The target was a BlaI/MecI/CopY family transcriptional regulator from Actinomycetes.

Target sequence: MKQLGQLEAEVMELLWKSESRLSVHDVRDNLTRPLAYTTVMTVLDNLHTKNLVGREKQGRAFVYSPTRSHEEHTAELLGNVLEGSNDRGAALMHFVGQLTPDEVAQLQAAVTQADPVGRSTDPRDGSA

Starting antibody Fv, numbered sequentially along each chain: VH: QVQLQQPGTDLVKPGASVKLSCKASGYTYVLYAFHWVKQRPGQGLEWIGNINHDNGNTNQNEKFKNKATLTVDKSSSTAYMHLSSLTSEDSAVYYCAIRKDYLTYWGQGTTLTVSS VL: DIVMTQSQKFMSTSVGDRVSVTCKASQNIGDLSAWYQQKPGQSPKALIYSADERESGVPDRFTGSGSGTDFTLTISDVQSEDLTEYFCEQDLDVLRTFGGGTKLEIK

Co-folded model of the target and the binder:
């Protein structure tokens, strides 16, 4: 499983924080270190190749936005970790054991909403 | 429209300090940087530095490292430049500017006069 | 530092002419240059960015061109209000630098 480099992670945080799409200049001006335009552009292009950002032309340059919310990205990483597990059920049980009570309640609500086709525990499903 | 408001003039004595201000209005981006530019009479433009509106990070021309200190008040969208140990060489028009996408918006400048 | 050189400080022209202001960068900056107009007593006004992109509201008679190290601002059909000063700038480096300026004067 691959994680983002430090600079890539910083750029993603800016994009997830922003309410609008960002140009290379927008990202460069908001980083914690002074980088050249082309360095920032290369990072954004690498993130695009990794499908973490989308881009659209604005004039001759691109503006960038994340392809998924920060939370959706985290969920994808968790799924990848589970795919590497010898026993997904055991891994999930250990993970649930690490959650706070509020997080467990949120998870229970989410499981109820995501009930796959054919599950009989949904009280709205009148199938007998 | 983006507007940058700067005081028009300031008169100070040699050896004193001054704090120049630049207030942004009409700006819709959450993340942006204020840039400061010096122009002495009859001379070109000299970039002093910038400051990030959100986190206060700066990039600064080494020439001005010991002359200018940049700060920002995020809640009022106002950037400040503190100039210390003033000499006649500091007499100039000081502009602030903001970049949006590939555009630059300029204030009208503050004319600083350092005179005995 | 990236030095931007405008070799002509003054250029003479007439209303209706075509004039070209040049700027040379000390290193390859791709298309990361801009042009500004400054009238006496006023702040700079952005004309061209990314070497050839006109800023909104800038008349079509202003055209930017060039890449790498050599950049040109061309004014076709010069108007009397165009007889003022022009600066180039580079935006490759965080440390922004400007050319020394070129003043267009009446012939």

All structures and effects on binding described here were predicted by computation, and none was measured.

## Heavy-chain Asn52 to Trp

Next to the starting design, which served as the first baseline, the heavy-chain Asn52 to Trp mutant was predicted to bind worse. In CDR-H2, the asparagine had hydrogen-bonded to target Asn30. The tryptophan could not be placed reliably, so its contacts were unknown, though its bulk may have been too much for the site.

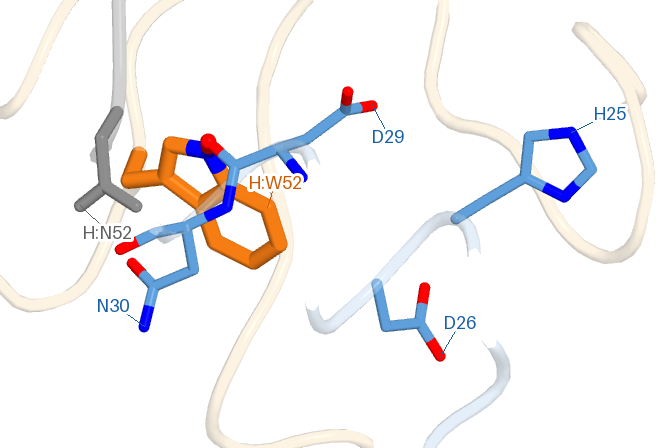
Heavy-chain Asn52 to Trp near target Asp29 and Asn30, with the old side chain gray, the new one orange and target residues blue. Here and below, any dashes link polar atoms that lie close in one sampled model; the text goes by what most predictions agree on, which may be fewer bonds.

## Heavy-chain Tyr102 to Lys

With heavy-chain Tyr102 changed to Lys, predicted binding was comparable. The CDR-H3 ring had rested against target His25 and Ala61, which the lysine only grazed. Heavy-chain Asp101 gained a backbone hydrogen bond to target Asp26, perhaps offsetting the loss. The tyrosine stayed.

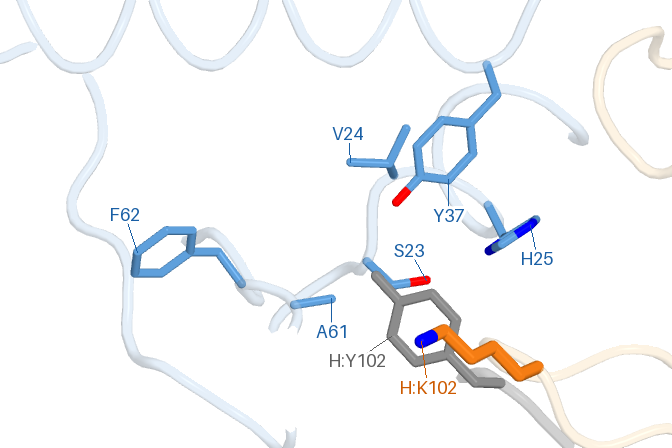
Heavy-chain Tyr102 to Lys, with target His25, Tyr37 and Ala61.

## Light-chain Leu32 to Ile

Light-chain Leu32 to Ile probably left the antibody binding far more tightly, and this mutant became the baseline. Both side chains lay against target Tyr37 from CDR-L1, so the local contacts did not explain the size of the gain. Elsewhere, heavy-chain Lys100 gained a hydrogen bond to the backbone of target Arg21, and heavy-chain Asp101 bonded through its backbone to target Asp26, although heavy-chain Arg99 approached the like-charged target Arg28. The stiffer, beta-branched isoleucine may have seated the whole Fv differently.

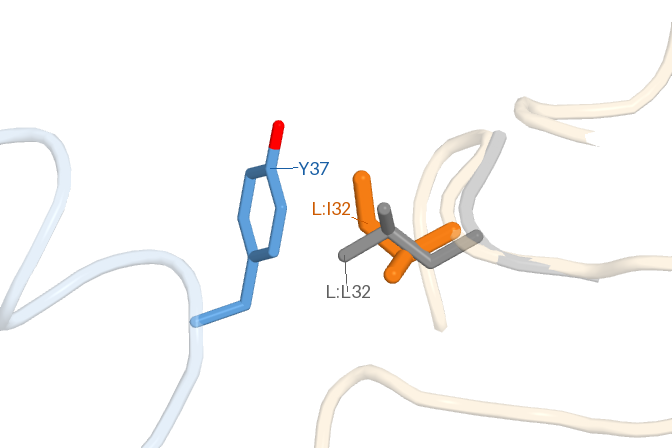
Light-chain Leu32 to Ile beside target Tyr37.

## Heavy-chain Asn52 to Ser

Heavy-chain Asn52 to Ser strengthened predicted binding and was carried forward alongside light-chain Ile32. Serine kept the hydrogen bond to target Asn30 and also nestled against it. Heavy-chain Asn55 gained a bond to the backbone of that same residue, heavy-chain Leu31 exchanged target Lys17 for Leu22, and heavy-chain Arg99 lost a salt bridge to target Asp29. A shorter polar side chain plausibly let CDR-H2 settle closer to the target helix.

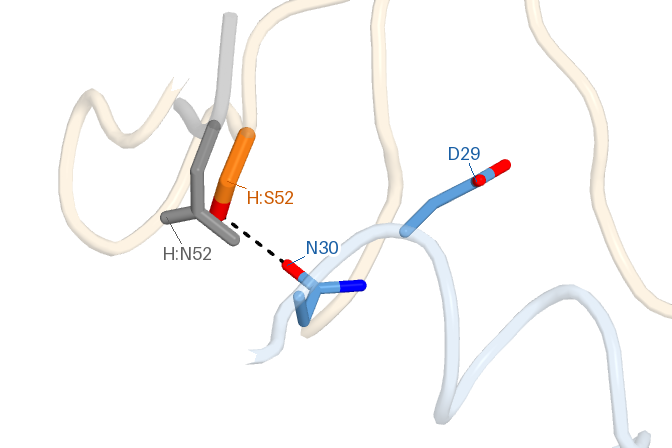
Heavy-chain Asn52 to Ser, with target Asp29 and Asn30.

## Heavy-chain Leu31 to Phe

The heavy-chain Leu31 to Phe mutant was expected to bind less avidly than the baseline and was dropped. The CDR-H1 leucine had sat against target Leu14, Leu22 and Asn30. Phenylalanine kept these and reached target Lys17 and Ser18, but neighboring heavy-chain Val30 lost target Lys17 and Glu19. The ring may have gained its extra surface by displacing its own loop.

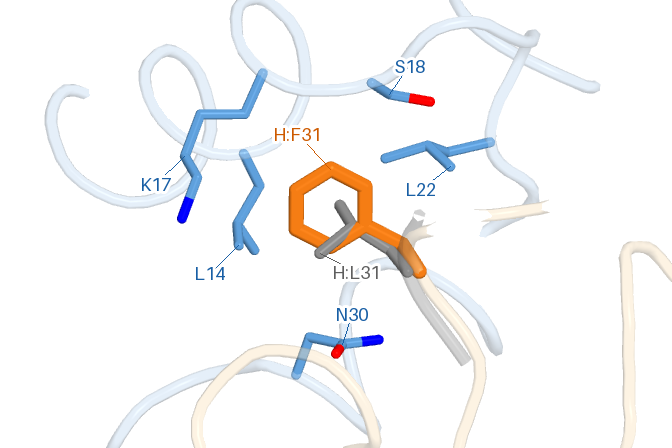
Heavy-chain Leu31 to Phe among target Leu14, Lys17, Ser18, Leu22 and Asn30.

## Heavy-chain Asp54 to Phe

Next to the baseline, the heavy-chain Asp54 to Phe mutant bound equally well in the prediction. This CDR-H2 mutation traded a salt bridge with target Lys17 for nonpolar contact with Lys17 and Leu14, while heavy-chain Val30 lost touch with the lysine. The trade was apparently even, and the aspartate stayed.

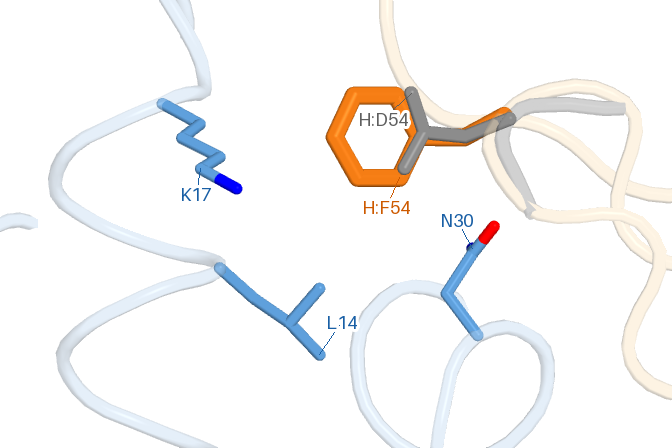
Heavy-chain Asp54 to Phe, with target Leu14, Lys17 and Asn30.

## Heavy-chain Ser52 to His

When heavy-chain Ser52 became His, predicted binding was far poorer, so the serine stayed. Histidine gave up the hydrogen bond to target Asn30 for one to the backbone of target Asp29, and pressed against the target from Asp29 to Leu31. Heavy-chain Leu31 lost target Leu22 and Asn30, and heavy-chain Asn50 lost its bond to target Asp29. Together with the tryptophan result, this suggested that a ring here crowded its neighbors off the helix.

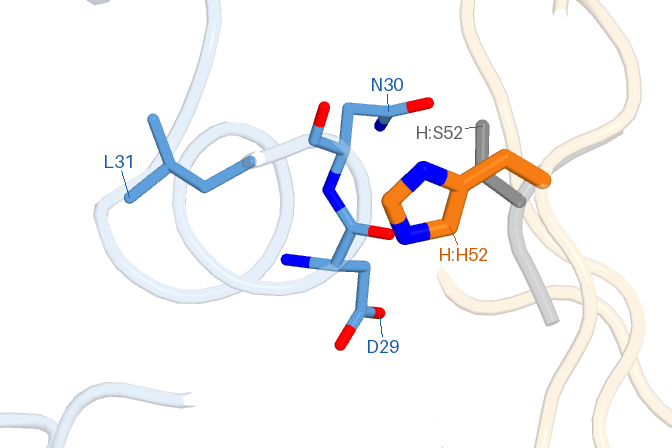
Heavy-chain Ser52 to His against target Asp29, Asn30 and Leu31.

## Light-chain Arg96 to Gln

Light-chain Arg96 to Gln probably left the antibody binding less tightly and was not kept. The CDR-L3 arginine had formed a salt bridge with target Asp29 while lying against target Arg28. Glutamine lost the bridge and scarcely reached Arg28, and the CDR-H3 hydrogen bonds rearranged. The attraction to the aspartate seemed to have outweighed any repulsion between the arginines.

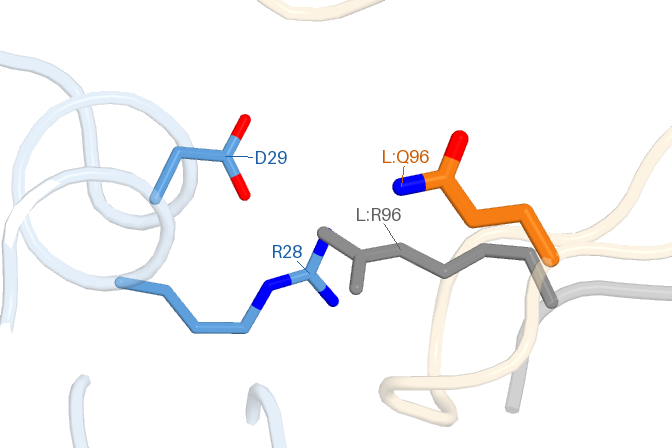
Light-chain Arg96 to Gln, with target Arg28 and Asp29.

## Heavy-chain Tyr102 to Arg

Heavy-chain Tyr102 to Arg left predicted binding about where it was. In this baseline, the tyrosine contacted target Ser23, His25 and Ala61 and hydrogen-bonded to the backbone of target Phe62. Arginine instead lay along target Gln58 and bonded to its backbone. As with lysine, the ring appeared replaceable, but the baseline kept it.

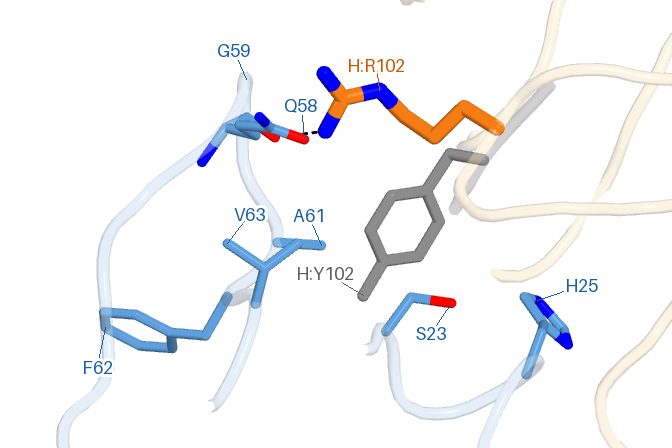
Heavy-chain Tyr102 to Arg, with target Ser23, His25, Gln58, Ala61 and Phe62.

## Heavy-chain Tyr32 to Leu

The heavy-chain Tyr32 to Leu mutant was expected to bind much as the baseline did and was set aside. Either side chain only brushed target Asn30, so this CDR-H1 position probably contributed little directly. Heavy-chain Tyr29 lost contact with target Ser20 at no evident cost.

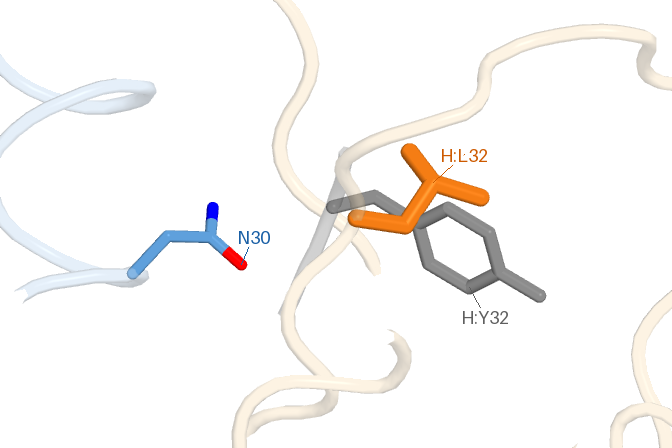
Heavy-chain Tyr32 to Leu near target Asn30.

## Light-chain Asp52 to Tyr

Compared with the baseline, the light-chain Asp52 to Tyr mutant was predicted to bind equally well. The CDR-L2 aspartate had formed a salt bridge with target Arg60, and tyrosine kept the contact without the charge. Ion pairs on exposed loops often add little, which may have applied here. The aspartate stayed.

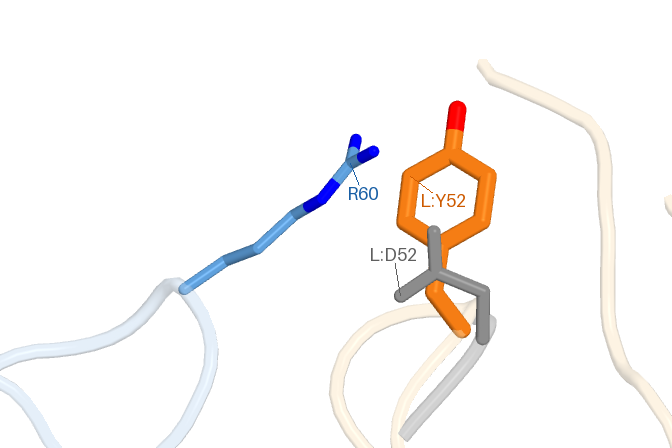
Light-chain Asp52 to Tyr beside target Arg60.

## Heavy-chain Asp54 to Tyr

With heavy-chain Asp54 changed to Tyr, binding was likely to be comparable, and the baseline stood. Like phenylalanine, tyrosine replaced the salt bridge to target Lys17 with packing against Lys17 and Leu14, and heavy-chain Val30 again lost the lysine. The added hydroxyl found no partner on the target.

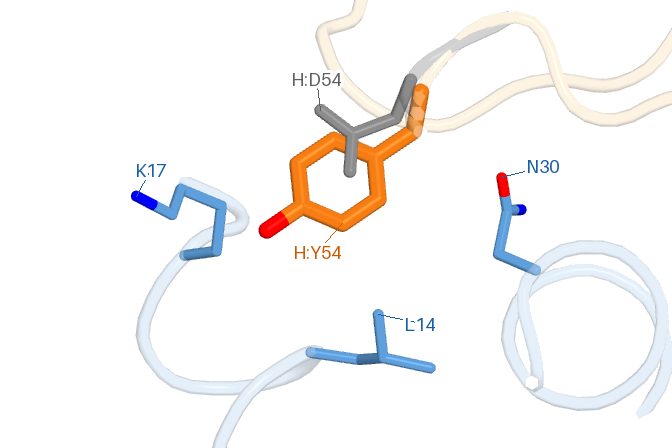
Heavy-chain Asp54 to Tyr, with target Leu14, Lys17 and Asn30.

## Heavy-chain Ala33 to Gly

Heavy-chain Ala33 to Gly probably left the antibody binding just as tightly, and it was not adopted. Removing the methyl group from CDR-H1 nearly abolished its contact with target Asp29, and heavy-chain Asn50 lost its hydrogen bond to that residue. Neither interaction seemed essential.

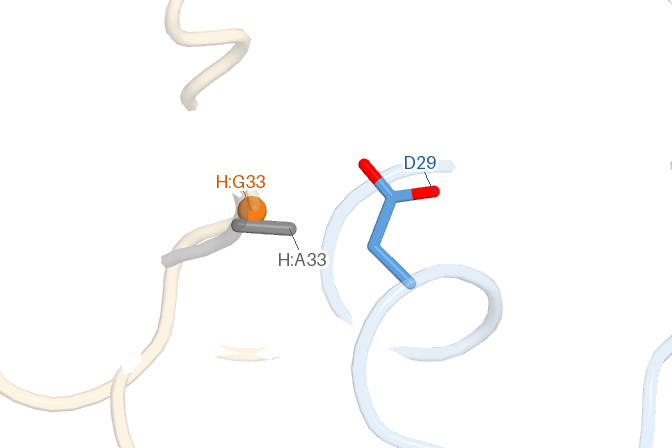
Heavy-chain Ala33 to Gly next to target Asp29.

## Light-chain Val94 to Leu

Light-chain Val94 to Leu left predicted binding essentially unchanged, so the valine stayed. Both side chains met target Pro34 and Leu35 from CDR-L3. Nearby, light-chain Asp91 gained a salt bridge with target Arg28, and the bridge to target Asp29 passed from light-chain Arg96 to heavy-chain Arg99. That handover may explain why losing the light-chain bridge was tolerated here, unlike in the glutamine mutant.

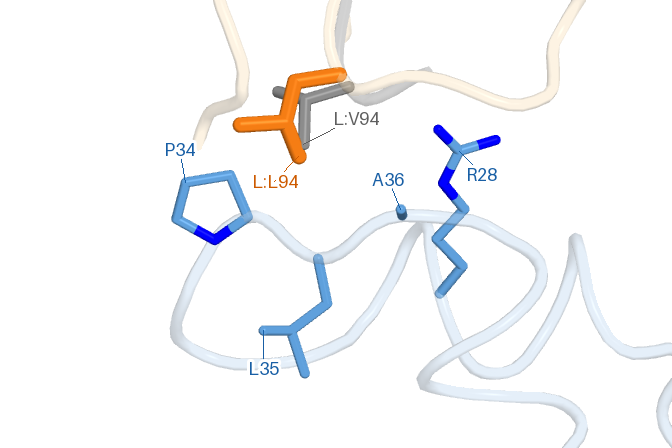
Light-chain Val94 to Leu, with target Arg28, Pro34 and Leu35.

## Light-chain Asp31 to Arg

The light-chain Asp31 to Arg mutant was expected to bind about as avidly as the baseline and was not kept. The CDR-L1 aspartate had hardly reached target Arg60, whereas arginine lay against it, bringing like charges together. The added contact and the repulsion may have cancelled, or both may have been weak.

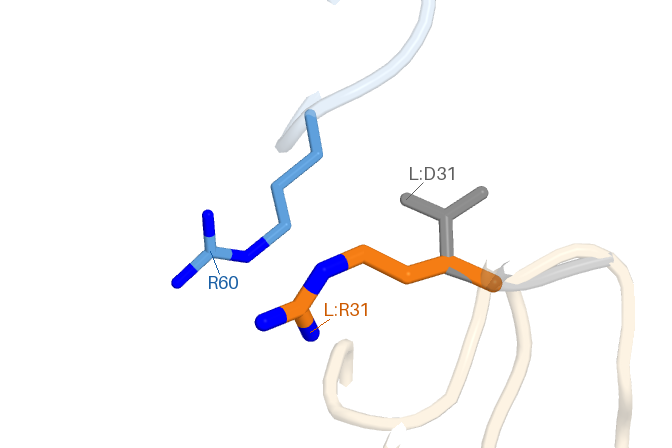
Light-chain Asp31 to Arg beside target Arg60.

## Light-chain Asp91 to Val

Next to the baseline, the light-chain Asp91 to Val mutant was modelled as binding equally well. Valine preserved this CDR-L3 position's contact with target His25 and its backbone hydrogen bond to target Arg28, although heavy-chain Arg99 lost its bond to target His25. Neither preserved contact required a carboxylate, which probably explained the tolerance. The aspartate stayed.

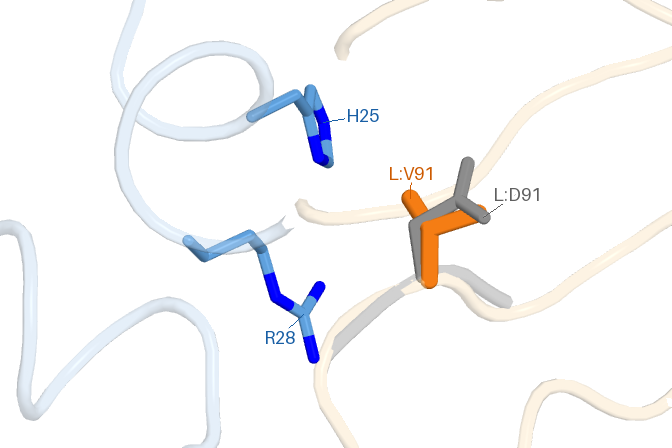
Light-chain Asp91 to Val, with target His25 and Arg28.

## Light-chain Leu92 to Phe

With light-chain Leu92 changed to Phe, predicted binding was comparable, and the leucine stayed. In both versions, the CDR-L3 backbone hydrogen-bonded to target Arg28 and to the backbone of target Tyr37, and the residue touched target Thr38. The main chain appeared to do most of the work.

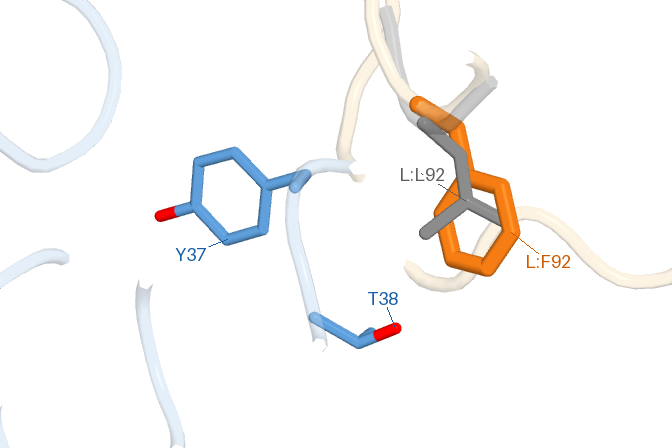
Light-chain Leu92 to Phe, with target Tyr37 and Thr38.

## What the predictions favored

The best design combined light-chain Leu32 to Ile with heavy-chain Asn52 to Ser. It was predicted to bind far better than the start, with moderate confidence in the modelled interface.

Its sequence: VH: QVQLQQPGTDLVKPGASVKLSCKASGYTYVLYAFHWVKQRPGQGLEWIGNISHDNGNTNQNEKFKNKATLTVDKSSSTAYMHLSSLTSEDSAVYYCAIRKDYLTYWGQGTTLTVSS VL: DIVMTQSQKFMSTSVGDRVSVTCKASQNIGDISAWYQQKPGQSPKALIYSADERESGVPDRFTGSGSGTDFTLTISDVQSEDLTEYFCEQDLDVLRTFGGGTKLEIK

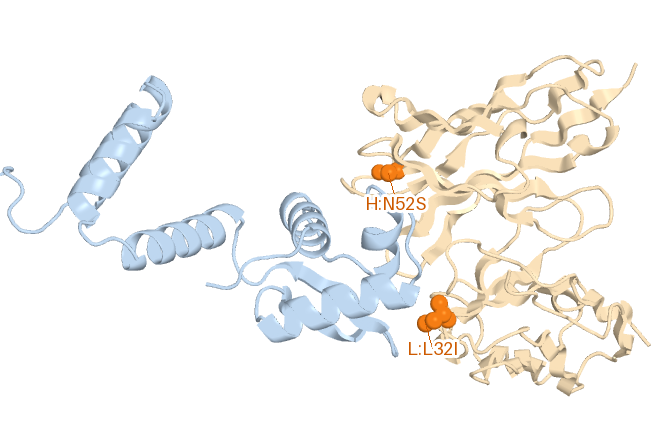
The final complex, with the target pale blue, the antibody pale orange, and light-chain Ile32 and heavy-chain Ser52 as orange spheres.

The interface centered on the target helix running through His25, Arg28, Asp29 and Asn30, flanked by Tyr37 and the Leu14 and Leu22 patch. The predictions favored isoleucine at light-chain 32 against target Tyr37, a small hydrogen-bonding residue at heavy-chain 52 against target Asn30, leucine at heavy-chain 31 on the leucine patch, and arginine at light-chain 96 to pair with target Asp29.

Light-chain 91 and 92 bonded through their backbones and accepted the side chains tried. Heavy-chain 54 and 102 and light-chain 31, 52 and 94 were also tolerant, and the salt bridges to target Lys17 and Arg60 could each be traded for aromatic contact. The changes to avoid were rings at heavy-chain 52, phenylalanine at heavy-chain 31 and loss of the charge at light-chain 96. Around target Asn30, the predictions favored a compact fit over a larger side chain that touched more of the target.